How can a nanobody cover a patch of oily side chains while also satisfying the charged and polar groups around it? That is the problem posed by the flagellar protein FliT from Agarivorans. The site is mostly helical, with leucines, methionines and a loop phenylalanine lying among glutamines, lysines and many acidic residues.

The target sequence, which may be one domain of the protein, is: MNIDRLIEHLSLSSEQISQFTELEQQYSQLMDNMFGFEGDRKQMWKAMRDLVKEKDLEIIKLLDKSQLETYLTLKQIQKQQRRQS

The starting nanobody is: QVQLQESGGGLVQPGSSLRLSCAASGFTNKIILEHWVRQAPGKGPEWVSIILPTSGFTNYATSVKGRFSISRDNPSKTLYLQMNSLRPEDSAVYYCARYELRPRRGSRSTDLVLYRGQGTQVTVSS

Modelled complex:
């Protein structure tokens, strides 16, 4: 889910936008660095999928209750669209 | 600020075990991911094992799965790699590494910082 969609649907404050953007960039950079190593890419991919779950927990900490309910709904819709495409 | 130091390497025969340690000194921020990487002569660095400290999730490269075990001592924040049934192809310099989120001064922003030790040599030779 990109930051522009989050801003559109969650009414993020400027501080929240900065925090989200930084969090996404940090985890993306970490994953890029890890995939730069040689070795078993399937097992690395599994580790990075679990890391994304931990990133989602950090995103949740940045949201108020109303924003969180909307965020979880948007993620569920996005999962359904991927299954159908 | 964090310094990592590996230890426990050596020269051993095939089938032997070694336990690598990675000690941290200095102030530690939130640790996102810790891992072991190895580099043999003439090869690029190859990841070996990963631990996610928050969930406790671990994973291994297929070449070492079932023989190596990654663990942490949470109070001391020491990282370990137990290596069993060692083979000549396991010979390499082994590095521990971690990613930390470091707060920036005067901001809610953080920096993602990679720390890596200087490595410990493991040589498996008949």
């Amino acid at each position: 889910m990109n930051i522009d969609r989050l801003i559109e649907h969650l009414s993020l404050s400027s501080e929240q936008i900065s925090q989200f953007t930084e969090l996404e960039q940090q985890y993306s950079q970490l994953m890029d660095n890890m995939f730069g190593f040689e070795g078993d890419r399937k097992q690395m991919w599994k580790a990075m999928r679990d890391l994304v779950k931990e990133k989602d927990l950090e995103i949740i900490k940045l949201l108020d209750k109303s924003q969180l309910e909307t965020y979880l709904t948007l993620k569920q819709i996005q999962k359904q669209q991927r299954r159908q495409s | 600020q964090v310094q990592l130091q590996e230890s426990g390497g050596g020269l051993v025969q095939p089938g032997s075990s070694l336990r690598l340690s990675c000690a941290a000194s200095g102030f530690t921020n939130k640790i996102i991911l810790e891992h072991w990487v190895r580099q043999a002569p003439g090869k690029g660095p190859e990841w070996v094992s990963i631990i996610l400290p928050t969930s406790g999730f671990t994973n291994y490269a297929t070449s070492v799965k079932g023989r190596f075990s990654i663990s942490r001592d949470n109070p001391s924040k020491t990282l370990y790699l137990q290596m069993n049934s060692l083979r000549p192809e396991d010979s390499a310099v082994y590095y521990c590494a971690r990613y930390e989120l470091r707060p920036r001064r005067g901001s809610r922003s953080t920096d993602l910082v990679l720390y890596r030790g200087q490595g410990t040599q493991v040589t498996v030779s008949s």

Every structure and every effect on binding described here is computed, and none is measured. Residues are numbered sequentially along each chain, not by an antibody scheme. All changes are in the binder, and each variant is compared with the parent sequence, meaning the best design up to that point.

What is the verdict on L33->D? It is predicted to be detrimental. In CDR1, L33 rests against the target's L30 and M34. Aspartate trades those contacts for a hydrogen bond to target N33, and the binder shifts, losing the salt bridge from its K30 to target E58. A carboxylate is probably a poor partner for these nonpolar side chains, and L33 stays.

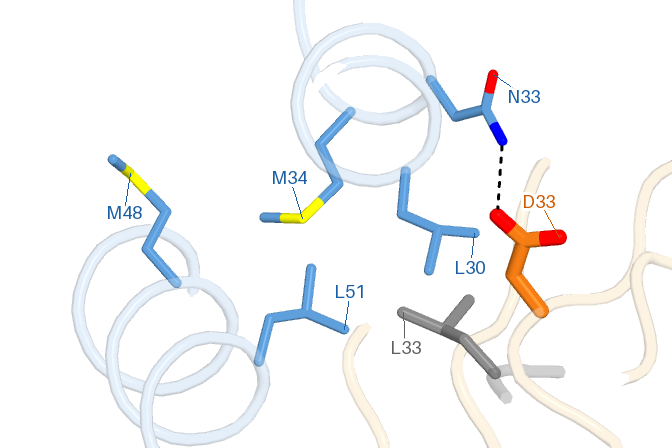
L33->D is shown beside target L30, N33 and M34, with the old side chain gray, the new one orange and target residues blue. These views use one predicted model apiece and draw its polar contacts as dashes; the text follows the consensus of the predictions, so the two can differ.

Suppose someone swaps in N29->G and L114->Y. Would that be an upgrade for binding? No, it is a predicted downgrade. Neither position, in CDR1 and CDR3 respectively, has a steady target contact before or after. Yet the binder moves: H35 leaves target M34 and F37, and V37 also leaves that phenylalanine. Direct contacts do not explain the shift, and neither change can be blamed alone.

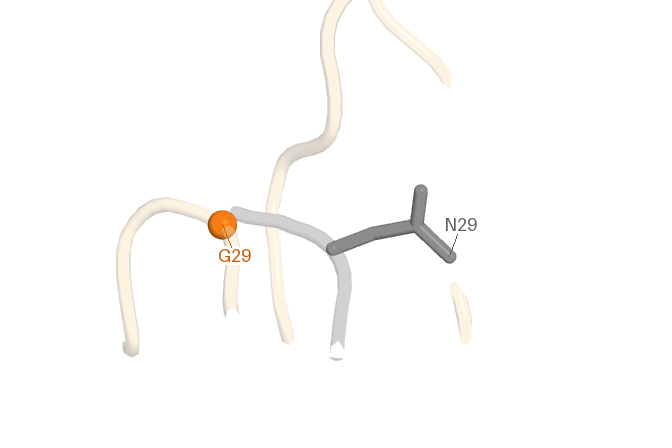
N29->G is shown with no target residue near enough to draw.

Should S55->G with R104->G be considered a gain-of-binding variant? No, it is predicted to lose a great deal of binding. S55 in CDR2 hydrogen-bonds to target E54 through both backbone and side chain, while R104 in CDR3 only grazes target E22. The variant cannot be placed reliably on the target. Serine has more contact to lose, but this pair does not separate the two effects.

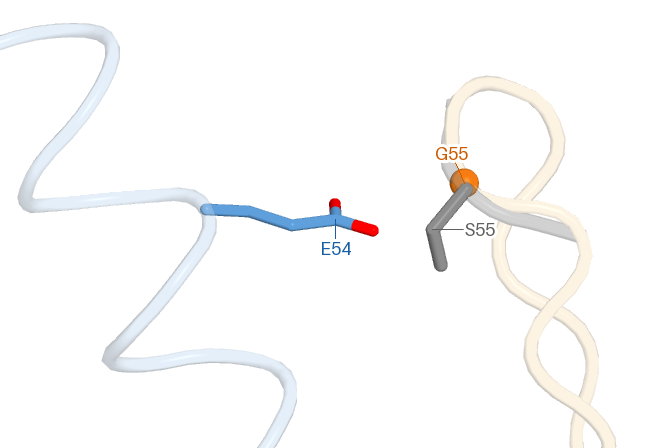
S55->G is shown near target E54, with the variant laid onto the parent's pose.

Does Y99->R bring about stronger binding than that of the parent sequence? No, predicted binding weakens sharply. Y99 in CDR3 lies against target L30 and hydrogen-bonds to target N33. With arginine there is no dependable model of the complex. A positive charge may be unwelcome beside this nonpolar patch.

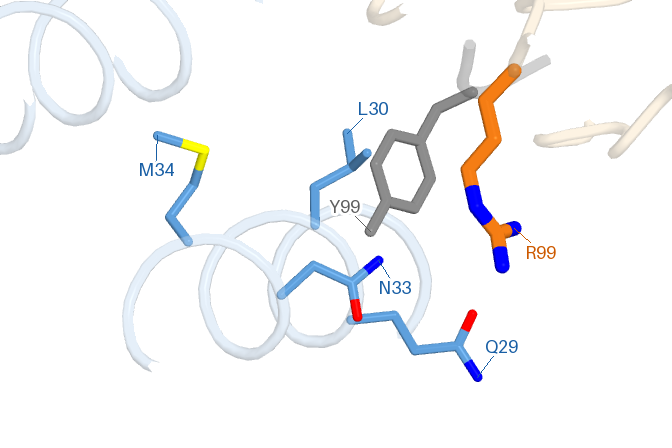
Y99->R is shown with target Q29, L30, N33 and M34.

What is the verdict on L112->H? It is strongly detrimental in the prediction. L112 in CDR3 nestles against target Q26 and L30, whereas the histidine variant has no well-defined placement. A flat, polar ring plausibly cannot reproduce the fit of leucine's branched hydrocarbon tip.

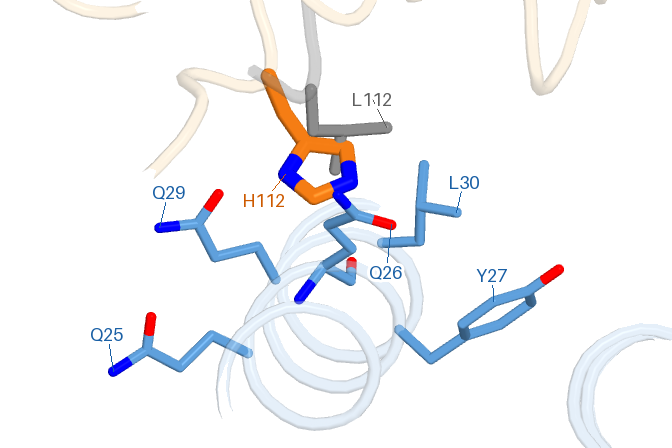
L112->H is shown among target Q25, Q26, Y27, Q29 and L30.

Suppose someone swaps in Y99->F and L112->R. Would that be an upgrade? No, it is a large predicted downgrade, and the new contacts are uncertain. Phenylalanine lacks the hydroxyl that tyrosine can offer target N33, and arginine brings a charge to where leucine meets target L30. The second change echoes the histidine result, although either could contribute.

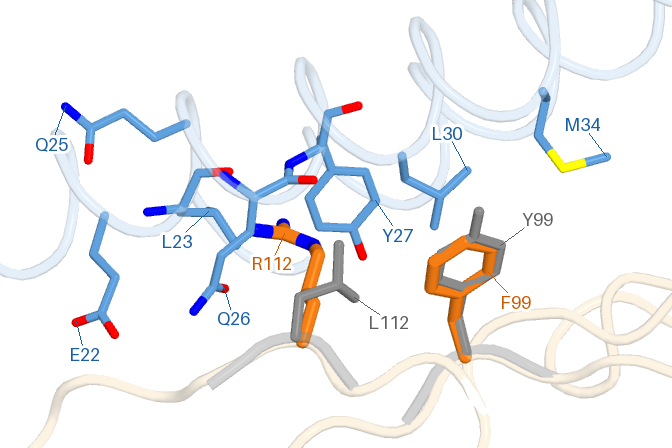
L112->R and Y99->F are overlaid on the parent's pose, near target E22, Q26, Y27, L30 and M34.

Should S55->G alone be considered a gain-of-binding variant? No, it loses much of its predicted binding and has no trustworthy docked position. This change is therefore enough to do harm without R104->G. Glycine removes the hydroxyl that bonds to target E54, and it may also loosen the CDR2 backbone that engages the same glutamate.

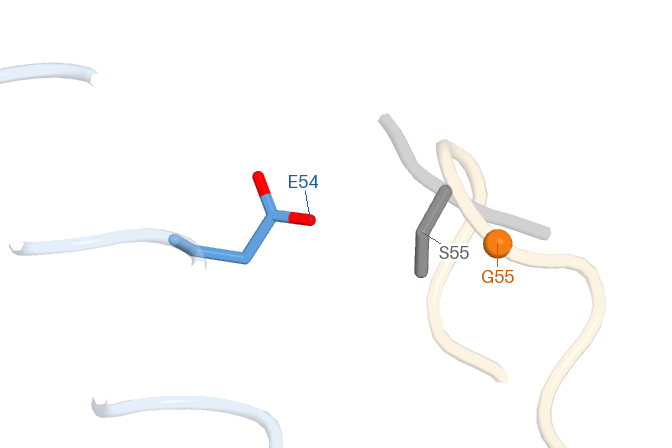
S55->G is shown beside target E54.

Do F57->Y and Y99->F together bring about stronger binding than that of the parent sequence? No, modelled binding weakens. The pair adds a hydroxyl to the CDR2 ring that leans on target A47 and D50, and removes one from the CDR3 ring beside target N33. Crowding at the first site or a lost hydrogen bond at the second could be responsible, but the complex is too uncertain to decide.

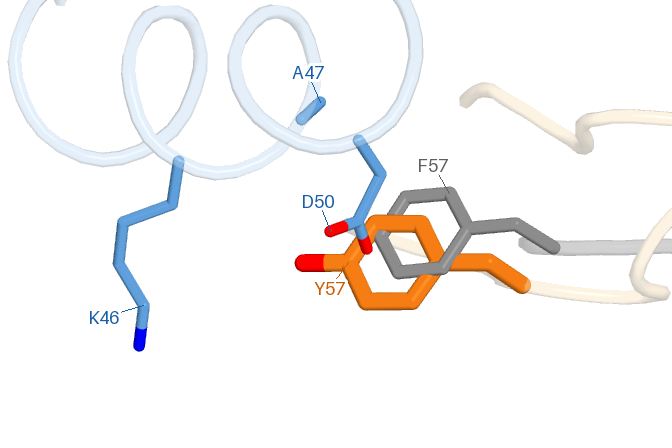
F57->Y is shown with target K46, A47 and D50.

What is the verdict on I32->N with L101->G? It is predicted to be highly detrimental. I32 in CDR1 sits against target Y27, and L101 in CDR3 just brushes target Q26. No reliable arrangement emerges once both are replaced. Lost nonpolar contact and a floppier CDR3 are both reasonable explanations.

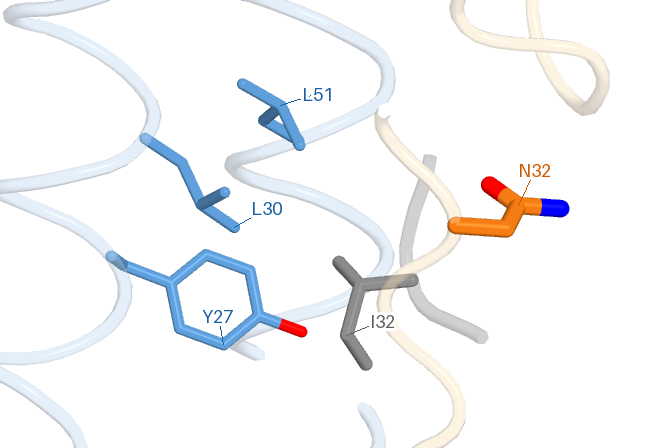
I32->N is shown near target Y27, L30 and L51.

Suppose someone swaps in L112->V. Would that be an upgrade? No, it is a steep downgrade in computed binding, with no settled placement on the target. Valine is still nonpolar, but it is a carbon shorter and branches nearer the backbone. Meeting target Q26 and L30 apparently takes leucine's reach and shape as well as its oiliness.

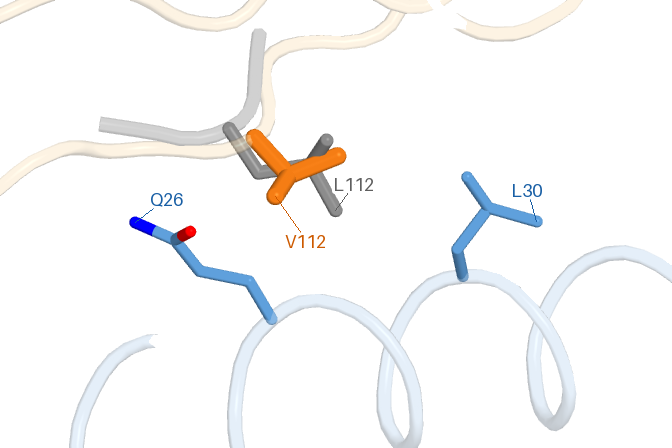
L112->V is overlaid on the parent's pose beside target Q26 and L30.

Should Y99->L with R108->T be considered a gain-of-binding variant? No, it is expected to lose binding heavily. These CDR3 changes remove the tyrosine that touches target L30 and N33, along with the arginine that forms a salt bridge to target E15. What the replacements touch cannot be established, so the blame cannot be divided.

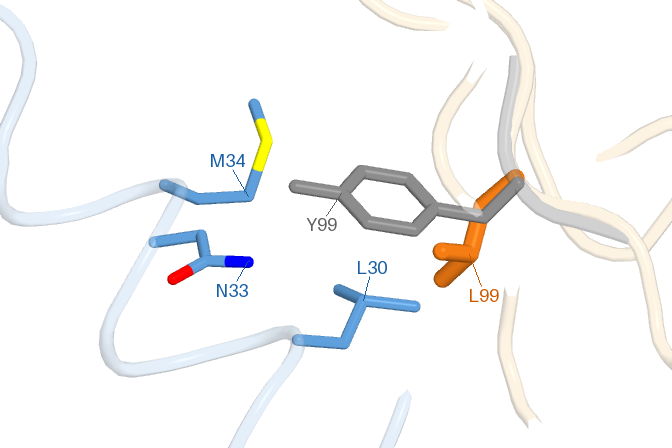
Y99->L is laid onto the parent's pose next to target L30, N33 and M34.

Does S109->H bring about stronger binding than that of the parent sequence? No, predicted binding becomes far weaker. S109 in CDR3 hydrogen-bonds to target E22, and the variant yields no convincing complex. Histidine can also form hydrogen bonds, but its bulky ring probably cannot do so from where the small hydroxyl sits.

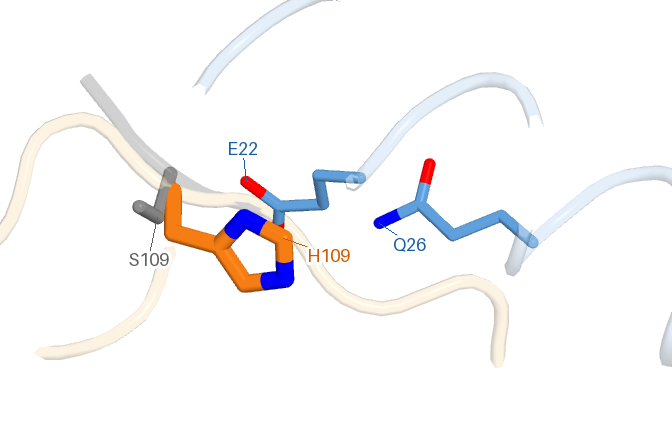
S109->H is overlaid on the parent's pose near target E22 and Q26.

What is the verdict on T54->K? It is computed to be strongly detrimental. The binder's T54, in CDR2, makes only glancing contact with target E54. Lysine might seem a natural partner for that acid, yet the variant cannot be positioned with confidence. The contacts leave this result unexplained, and the starting design remains the parent sequence.

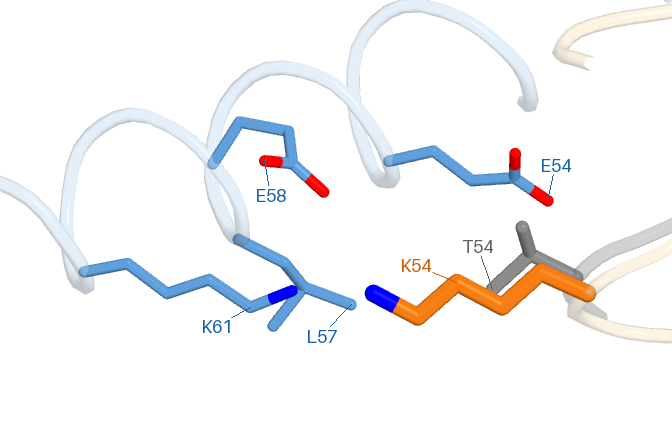
T54->K is laid onto the parent's pose beside target E54, L57, E58 and K61.

Suppose someone swaps in H35->L. Would that be an upgrade? Yes, it is a large predicted upgrade. At this CDR1 position, histidine and leucine both touch target M34 and F37, and elsewhere the binder's I50 even loses contact with target A47. The gain thus seems to come from better matched chemistry. Burying histidine takes its polar nitrogens away from water, whereas leucine can lie against methionine and phenylalanine without that cost. H35->L joins the parent sequence.

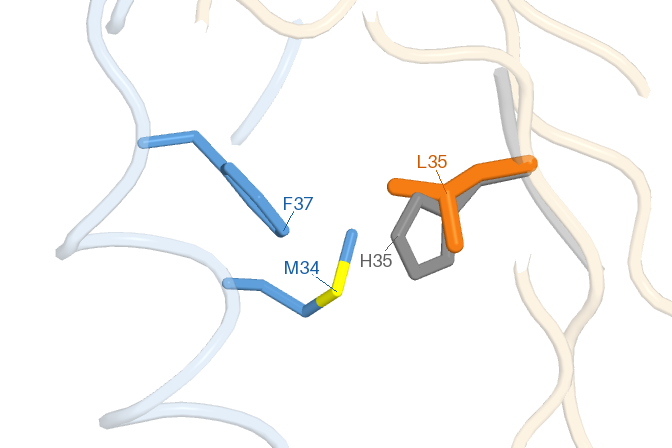
H35->L is shown against target M34 and F37.

Should S55->R with Y99->E be considered a gain-of-binding variant? No, the predicted effect is about neutral. R55 gives up serine's hydrogen bonds to target E54 but still lies against that residue, and it forms a salt bridge with target D50 while pressing close to the like charge of target K53. E99 keeps the contact with target L30 and the hydrogen bond to target N33, and also touches target M34.

Neither serine nor tyrosine is therefore indispensable here. These replacements may preserve enough contact, their effects may offset each other, or L35 may make the interface more forgiving. The pair is not carried forward.

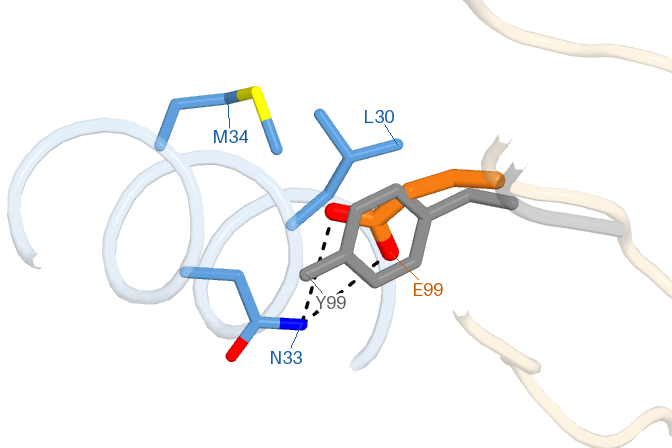
Y99->E is shown with target L30, N33 and M34.

Do R104->D and L112->T bring about stronger binding than that of the parent sequence? No, modelled binding weakens greatly. Position 104 loses only a faint touch on target E22. L112 lies against target Q26, Q29 and L30, while threonine keeps the first, makes a backbone hydrogen bond with the second and no longer reaches the third. The salt bridge from R108 to target E15 and the hydrogen bond from Y99 to target N33 also disappear. This fits the valine result, though R104->D may share the responsibility, and neither change is kept.

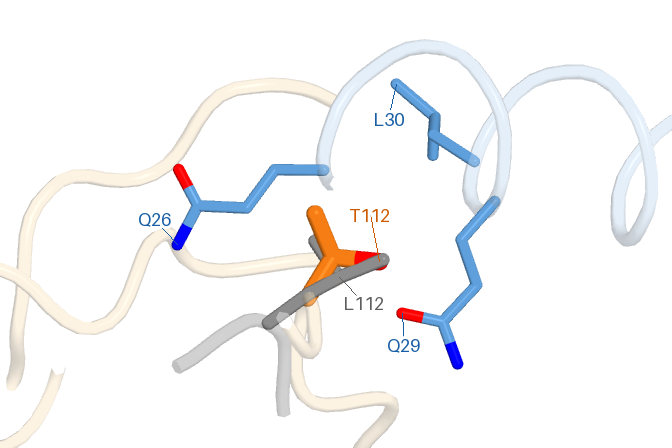
L112->T is shown beside target Q26, Q29 and L30.

What is the verdict on N29->G with F57->A? It is predicted to be beneficial. Position 29 has no steady target contact either way. F57 covers target A47 and D50, while alanine touches only the aspartate. The binder's nearby N59 now rests on target A47 and hydrogen-bonds to target D50, giving up its bonds to target Q43, and S55 adds close contact with target E54. Removing the ring may let CDR2 settle more snugly, but neither change is tested alone. Both are carried forward.

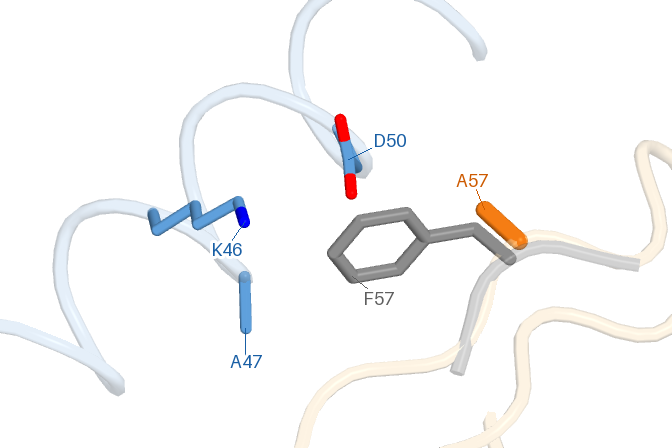
F57->A is shown with target K46, A47 and D50.

The best design overall carries N29->G, H35->L and F57->A. It is predicted to bind far better than the start, with a confidently modelled interface.

Its sequence is: QVQLQESGGGLVQPGSSLRLSCAASGFTGKIILELWVRQAPGKGPEWVSIILPTSGATNYATSVKGRFSISRDNPSKTLYLQMNSLRPEDSAVYYCARYELRPRRGSRSTDLVLYRGQGTQVTVSS

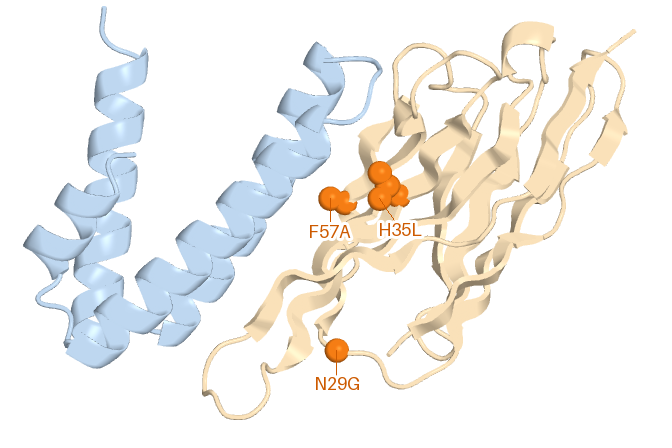
The whole final complex is shown with the target pale blue, the binder pale orange and the side chains that differ from the start as orange spheres.

What, then, does this target want from a binder? The predictions favor a nonpolar center over target L30, M34 and F37, supplied by the binder's I32, L33, L35, V37, I50 and L112. Leucine is much preferred to histidine at 35 and preferred to aspartate at 33. At 112, every variant with a shorter, polar or charged replacement fares far worse. Binder position 99 appears to suit a side chain that can lie along target L30 while offering a polar tip near target N33, as tyrosine does and glutamate does in one paired variant.

Around that center, the predictions favor well-placed polar partners for the target's acids: binder S55 for target E54, binder S109 for target E22, binder N59 for target D50 and binder K30 for target E58. A small side chain at binder position 57 is favored, at least alongside G29. The framework's P45, W47 and T62 hold the target loop from F37 to D40, partly through backbone hydrogen bonds, though no variant tests them. In the starting background, the predictions argue against glycine at 55, arginine at 99, histidine at 109 and lysine at 54, the last a reminder that an acidic neighbor does not guarantee a welcome for positive charge.